# Mutating a nanobody against a beta-lactamase-related domain-containing protein from Mycobacteriaceae

Target sequence: MPGDPTATVWASTFVPAKSPIPGYGQDGYSVAWVDTPDGRLQVLVLGPRPEPGTVGRVVEKTLGDIATVVFEGDPT

Starting nanobody, numbered sequentially like the target: QVQLVESGGGLVQAGGSLRLSCAASRSTSGILMMGWYRQAPGKQRELVADILNPGITFYADSVKGRFTIARDNAKNTAYLQMNSLKPEDTAVYYCNALDILGGEPYLWGQGTQVTVSS

Here is the predicted structure of the unmutated complex.
Amino acid sequence: MPGDPTATVWASTFVPAKSPIPGYGQDGYSVAWVDTPDGRLQVLVLGPRPEPGTVGRVVEKTLGDIATVVFEGDPT
Amino acid sequence: QVQLVESGGGLVQAGGSLRLSCAASRSTSGILMMGWYRQAPGKQRELVADILNPGITFYADSVKGRFTIARDNAKNTAYLQMNSLKPEDTAVYYCNALDILGGEPYLWGQGTQVTVSS
């Protein structure tokens, strides 16, 4: 059963290297550890590196040809 | 399909050390992170340590200075060196990986028991 996608960033880091996914993070990419109602998850970040405490969602996205879960901050 | 195989758990006295190993069944080029979670009875699984390619590490506050994570990409293996073990470190330790090129984004090992006696 899908859980609540709401997530809050516990920590994040920027990886200053080309991601292995064509069309994503070719100049670097961020990874976050996010707290969800079901526990803490490790996810790729869609968008800029989020500060701890940033609220958003963990959603499935297709990056290039790769389906994966990502953290996406709430729209501003 | 990438599989994760854990080893190195056991029973140890407080103050002792253990080293956990987690081997991936194939090349780690699509695996961005390898890490360790732990779960004590009646508690939620919690992050212990992560290591990203290219070698950036992260640790839970409760283990900083005592645990060290390392990764050997040539052997497709991550290691968790656990020093100065305490009874509160008692848990099942699960290796996990974020595999962005596989069919499953999150890979989990079967877990290895670490028991720290006083």

All structures and mutation effects here are inferred from computational predictions, and none is measured.

## M33→I + L98→F

Is M33→I + L98→F beneficial, detrimental or neutral? It is predicted to be highly beneficial, and the variant becomes the parent for the next step.

The starting nanobody has no reliable placement on the target. Now I33 in CDR1 rests against target W33 and Q42, while F98 in CDR3 lies across target Q42, V43 and L44. A compact branched side chain and a broad ring plausibly suit these strands, though we cannot divide the credit between them.

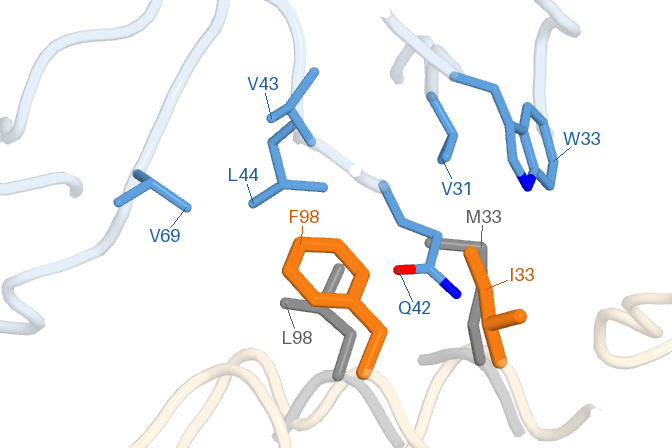
M33→I + L98→F near target W33, Q42, V43 and L44, with old side chains gray, new ones orange and target residues blue. Here and below, any dashes link polar atoms that lie close in one sampled model; only those that persist from model to model count as bonds in the text.

## I33→L + L52→F

With I33→L + L52→F, would the complex be more or less stable? Far less stable, the prediction says, so the parent stays.

Binder I33 and CDR2 residue L52 both lean on the target's W33, and the variant has no dependable binding position. Both replacements are hydrophobic, which suggests that shape matters around this tryptophan. Either could be responsible.

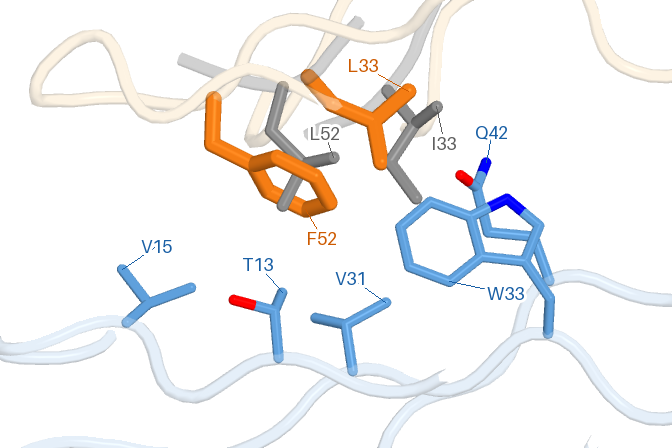
I33→L + L52→F beside target V31, W33 and Q42.

## F58→G + Y106→R

What happens to binding with F58→G + Y106→R? Predicted binding deteriorates sharply, and we keep the parent.

In CDR2, F58 covers target W10, A11, T13 and W33. In CDR3, Y106 hydrogen-bonds to the target's Q42 backbone and touches V69. Glycine removes one ring and arginine replaces the other with a flexible, charged chain, which may explain why the model can no longer place the binder.

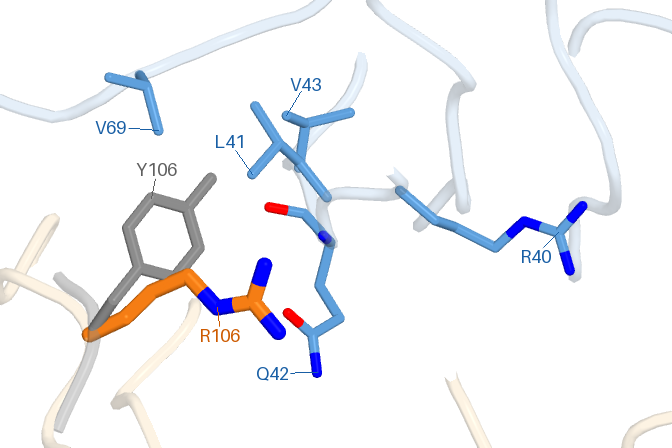
Y106→R laid onto the parent's pose, near target L41, Q42 and V69.

## L101→F

Does L101→F help, hurt or make no difference? It is predicted to hurt and is dropped.

CDR3 residue L101 nestles against P20 and I21 in a target loop. Phenylalanine keeps P20 and reaches target I66 but gives up I21. A flat ring seems to fit this spot less well than leucine's forked tip.

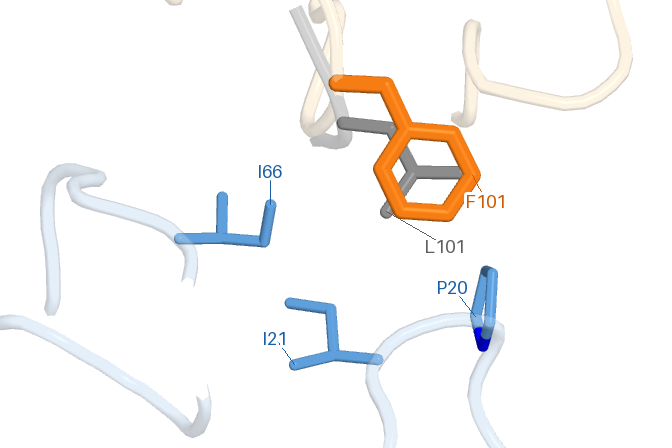
L101→F with target P20, I21 and I66.

## D50→M

Would D50→M stabilize or destabilize the complex? The modelled complex is greatly destabilized, so D50 stays.

This CDR2 aspartate sits against target W33 and hydrogen-bonds to both W33 and Q42. With methionine, no convincing arrangement emerges. Its longer, nonpolar chain is a poor substitute for a carboxylate, and the site probably needs a short hydrogen-bond acceptor.

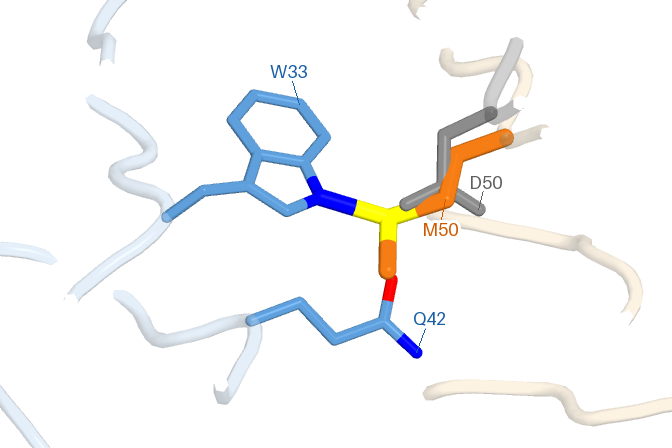
D50→M beside target W33 and Q42.

## Y59→S + Y106→N

How does binding respond to Y59→S + Y106→N? It is expected to weaken greatly, and the parent stands.

Y59 in CDR2 only grazes target W10, whereas Y106 has its bond to the target's Q42 backbone and its contact with V69. The variant's placement becomes uncertain. Shrinking Y106 is the more obvious suspect, but Y59 might support the nanobody's own structure.

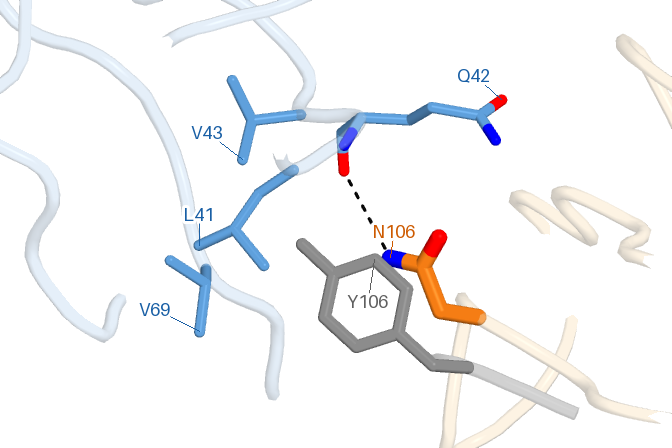
Y106→N near target L41, Q42 and V69.

## L32→V + F98→I + L101→S

Which label fits L32→V + F98→I + L101→S: beneficial, detrimental or neutral? Strongly detrimental in the prediction, so none is kept.

In the parent, CDR1 residue L32 meets target Y29 and V31, F98 spans target Q42 to L44, and L101 holds the target loop. All three side chains shrink, and the binder no longer docks convincingly. The combined loss of nonpolar surface is a likely cause.

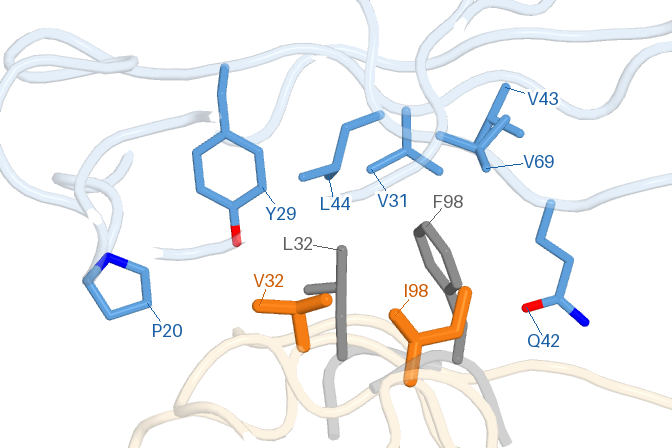
L32→V + F98→I among target Y29, V31, Q42, V43 and L44.

## D50→L + L52→E + L101→I

Is the complex more or less stable with D50→L + L52→E + L101→I? It is computed to be much less stable, and the parent remains.

No trustworthy pose survives. Beside target W33, the chemistry is reversed: hydrogen-bonding D50 turns nonpolar and nonpolar L52 turns charged. Either could be costly, and reshaping L101 at the target loop may add to the damage.

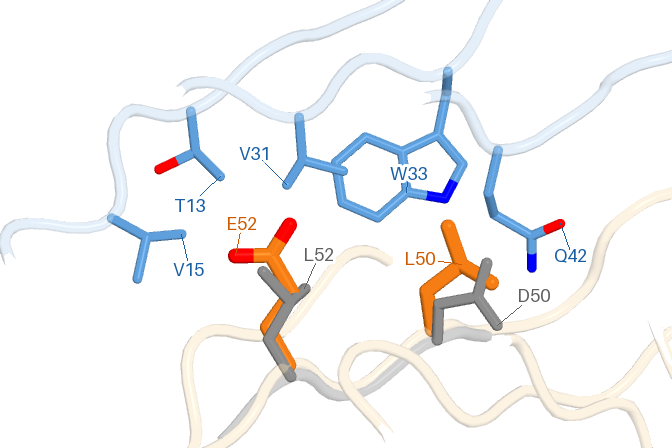
D50→L + L52→E laid onto the parent's pose, near target V31, W33 and Q42.

## F98→Y + P105→W

What does F98→Y + P105→W do to binding? Predicted binding falls steeply, and both mutations are discarded.

F98 lies on target Q42 to L44, and P105, also in CDR3, touches target V69. The model cannot settle on a position for the variant. Tyrosine's hydroxyl may lack a partner, or tryptophan may be too bulky, and this step cannot distinguish the two.

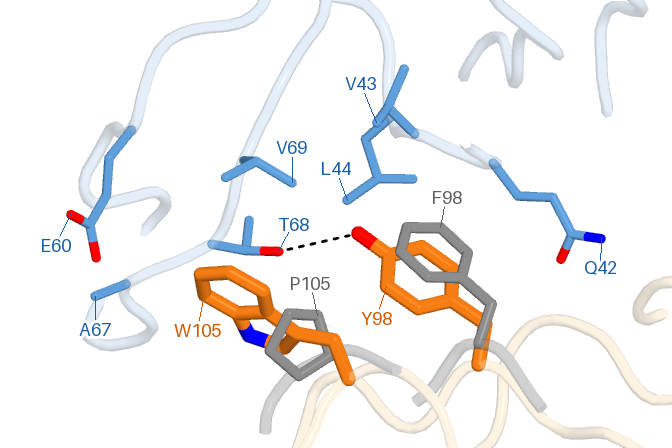
F98→Y + P105→W near target Q42, V43, L44 and V69.

## L101→R

Is L101→R a gain, a loss or neither? A predicted loss, so leucine stays.

Arginine trades leucine's packing against target P20 and I21 for a hydrogen bond to the P20 backbone. Elsewhere, binder L32 gains target P20 and F98 gains target V69, while I33 loses target W33. The new contacts apparently do not repay the lost ones.

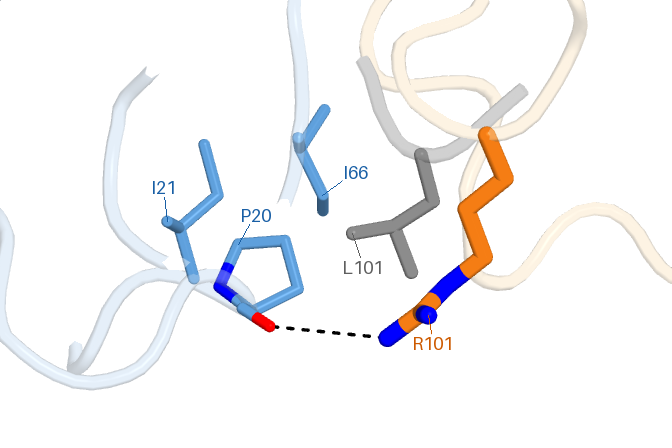
L101→R with target P20, I21 and I66.

## D50→E + Y106→D

Would D50→E + Y106→D make the complex more or less stable? Much less stable by prediction, leaving the parent in place.

The binder again lacks a credible placement. Glutamate keeps D50's charge, but its extra carbon could misalign the bonds to target W33 and Q42. Aspartate at 106 removes the ring that meets target V69. Neither explanation is tested alone.

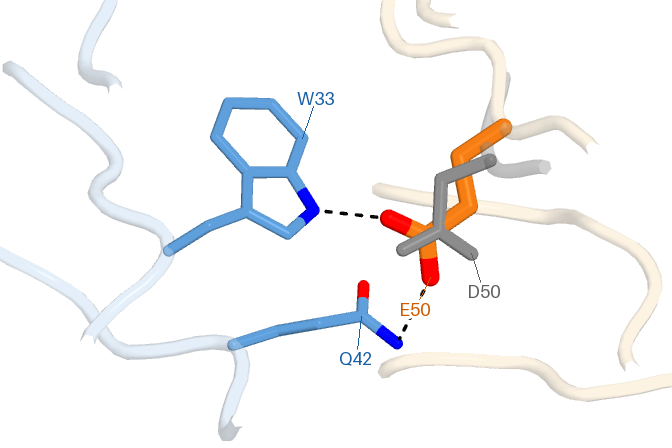
D50→E beside target W33 and Q42.

## L101→I

How does binding fare with L101→I? It is expected to weaken, and the mutation is set aside.

Isoleucine retains target P20 but loses I21, even as binder F98 picks up target V69. Leucine and isoleucine are isomers, so the position of the branch appears to matter here.

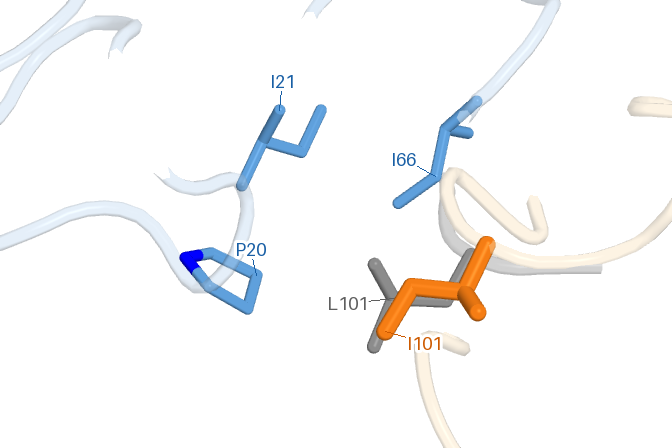
L101→I with target P20, I21 and I66.

## L101→M

Should we call L101→M beneficial, detrimental or neutral? The prediction is detrimental, and the parent is unchanged.

Methionine also reaches target P20 and misses I21. Every single substitution tried here loses that packing against I21, which suggests that leucine's advantage is meeting both loop residues at once.

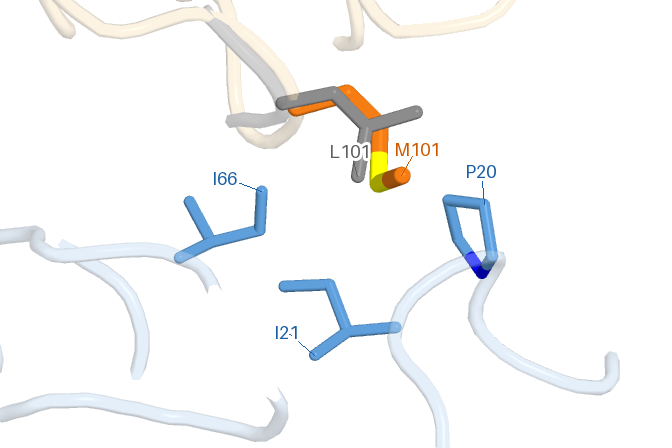
L101→M with target P20, I21 and I66.

## L32→N + D50→N + F98→Y

Does L32→N + D50→N + F98→Y raise or lower stability? It lowers predicted stability drastically and is not adopted.

Asparagine at 32 brings a polar group to target Y29 and V31. At 50 it removes the charge that faces target W33 and Q42, while tyrosine adds a hydroxyl to the ring on Q42 to L44. Any of these might explain why the pose becomes unreliable.

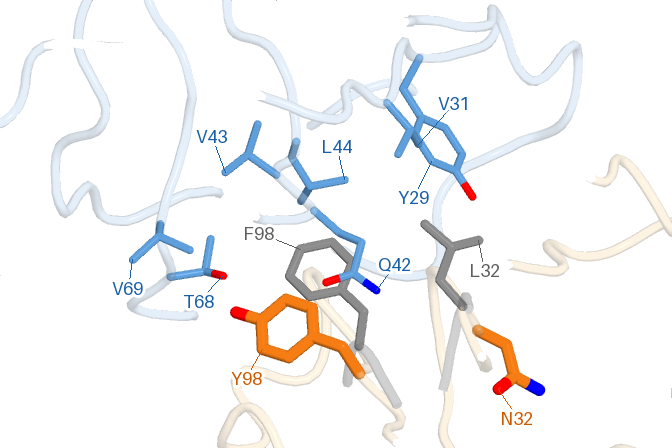
L32→N + F98→Y laid onto the parent's pose, near target Y29, V31, Q42 and L44.

## L32→I

What becomes of binding with L32→I? Predicted binding improves, and this variant is the new parent.

Where leucine presses on target Y29 and V31, isoleucine only brushes those two and L44. Binder F98 gains target V69, but that also happens in less favorable variants, so the contacts do not clearly explain the improvement.

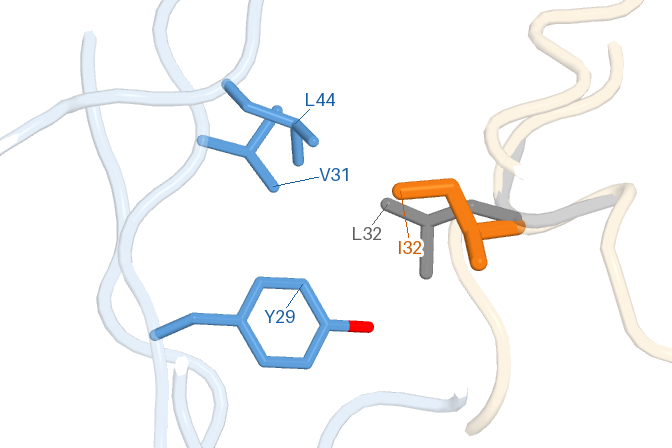
L32→I with target Y29, V31 and L44.

## I100→V + Y106→H

Is I100→V + Y106→H favorable, unfavorable or neutral? About neutral in the prediction, so we stay with the parent.

In CDR3, valine keeps I100's contacts with target P20, I21 and L44. Histidine preserves Y106's packing and backbone bond at target Q42, while exchanging V69 for L41. Binder L47 gains target W10, and F98 loses target V69. Retaining a branched side chain and a hydrogen-bonding ring seems sufficient.

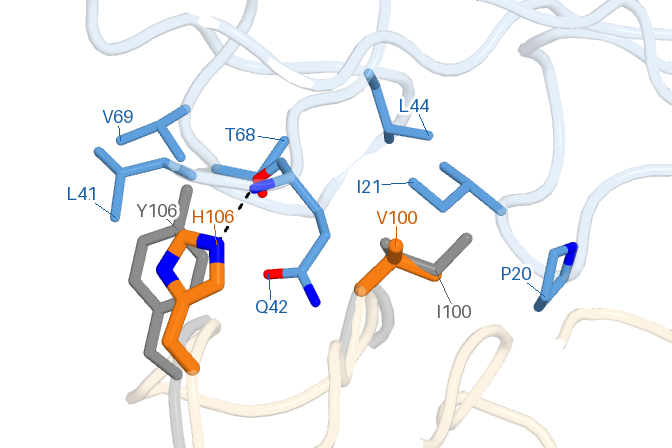
I100→V + Y106→H among target P20, I21, L41, Q42, L44 and V69.

## N53→D + F58→I + P105→L

Would N53→D + F58→I + P105→L leave the complex more or less stable? More stable, by the model's estimate, and all three are carried forward.

In CDR2, N53 has no lasting target contact, while D53 lightly touches target V15. I58 keeps target W10 and W33 but releases A11 and T13, and L105 meets target V69 as proline does. Binder I33 loses target W33, and F98 and Y106 both lose target V69. These mostly thinner contacts do not account for the gain, and no single mutation can claim it.

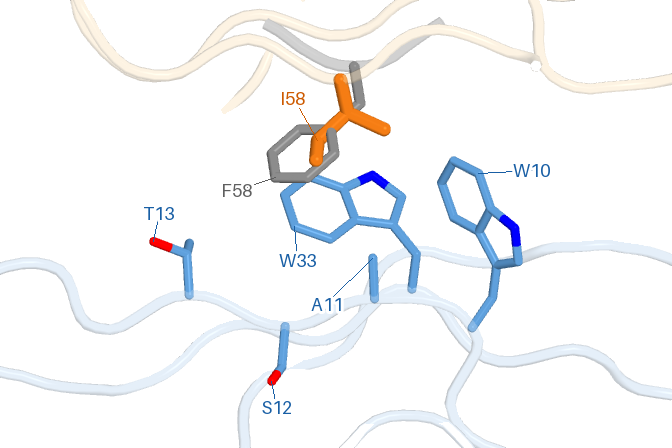
F58→I near target W10, A11, T13 and W33.

## What does this target want from a binder?

The best design overall carries L32→I + M33→I + N53→D + F58→I + L98→F + P105→L. It is predicted to bind far better than the start, with a confidently modelled interface.

Its sequence: QVQLVESGGGLVQAGGSLRLSCAASRSTSGIIIMGWYRQAPGKQRELVADILDPGITIYADSVKGRFTIARDNAKNTAYLQMNSLKPEDTAVYYCNAFDILGGELYLWGQGTQVTVSS

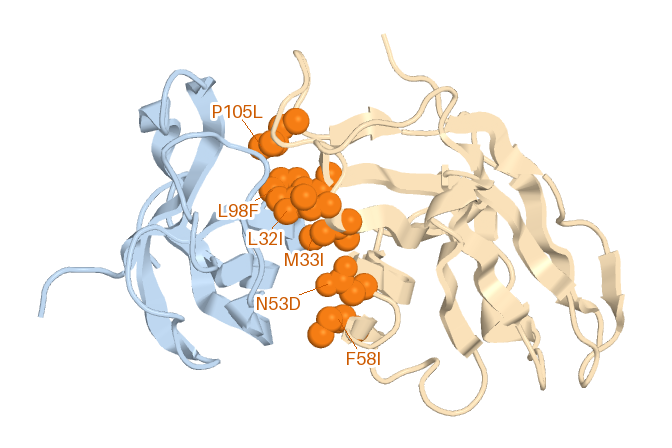
The whole final complex, with the target pale blue, the binder pale orange and side chains that differ from the start as orange spheres.

The predictions favor a polar center around the target's Q42. Binder D50 hydrogen-bonds to it and to target W33, framework Y37 bonds to it and to the target's R40 backbone, and N96 adds another bond. A ring at binder position 106, tyrosine or histidine, bonds to the Q42 backbone.

Around that center, they favor well-fitted nonpolar side chains. Binder I33 meets target Q42, and F98 covers Q42 to L44. Binder L47, L52 and I58 surround target W33, with I56 on T13 and L105 on V69. At the target loop, binder I32 touches P20, isoleucine or valine at 100 spans P20 and I21, and L101 reaches both of those and I66.

The clearest things to avoid, according to the predictions, are methionine at binder position 50 and phenylalanine, arginine, isoleucine or methionine at 101. Variants that replace F98 or L52, or remove the ring at 106, also fare much worse, though those mutations always come with others.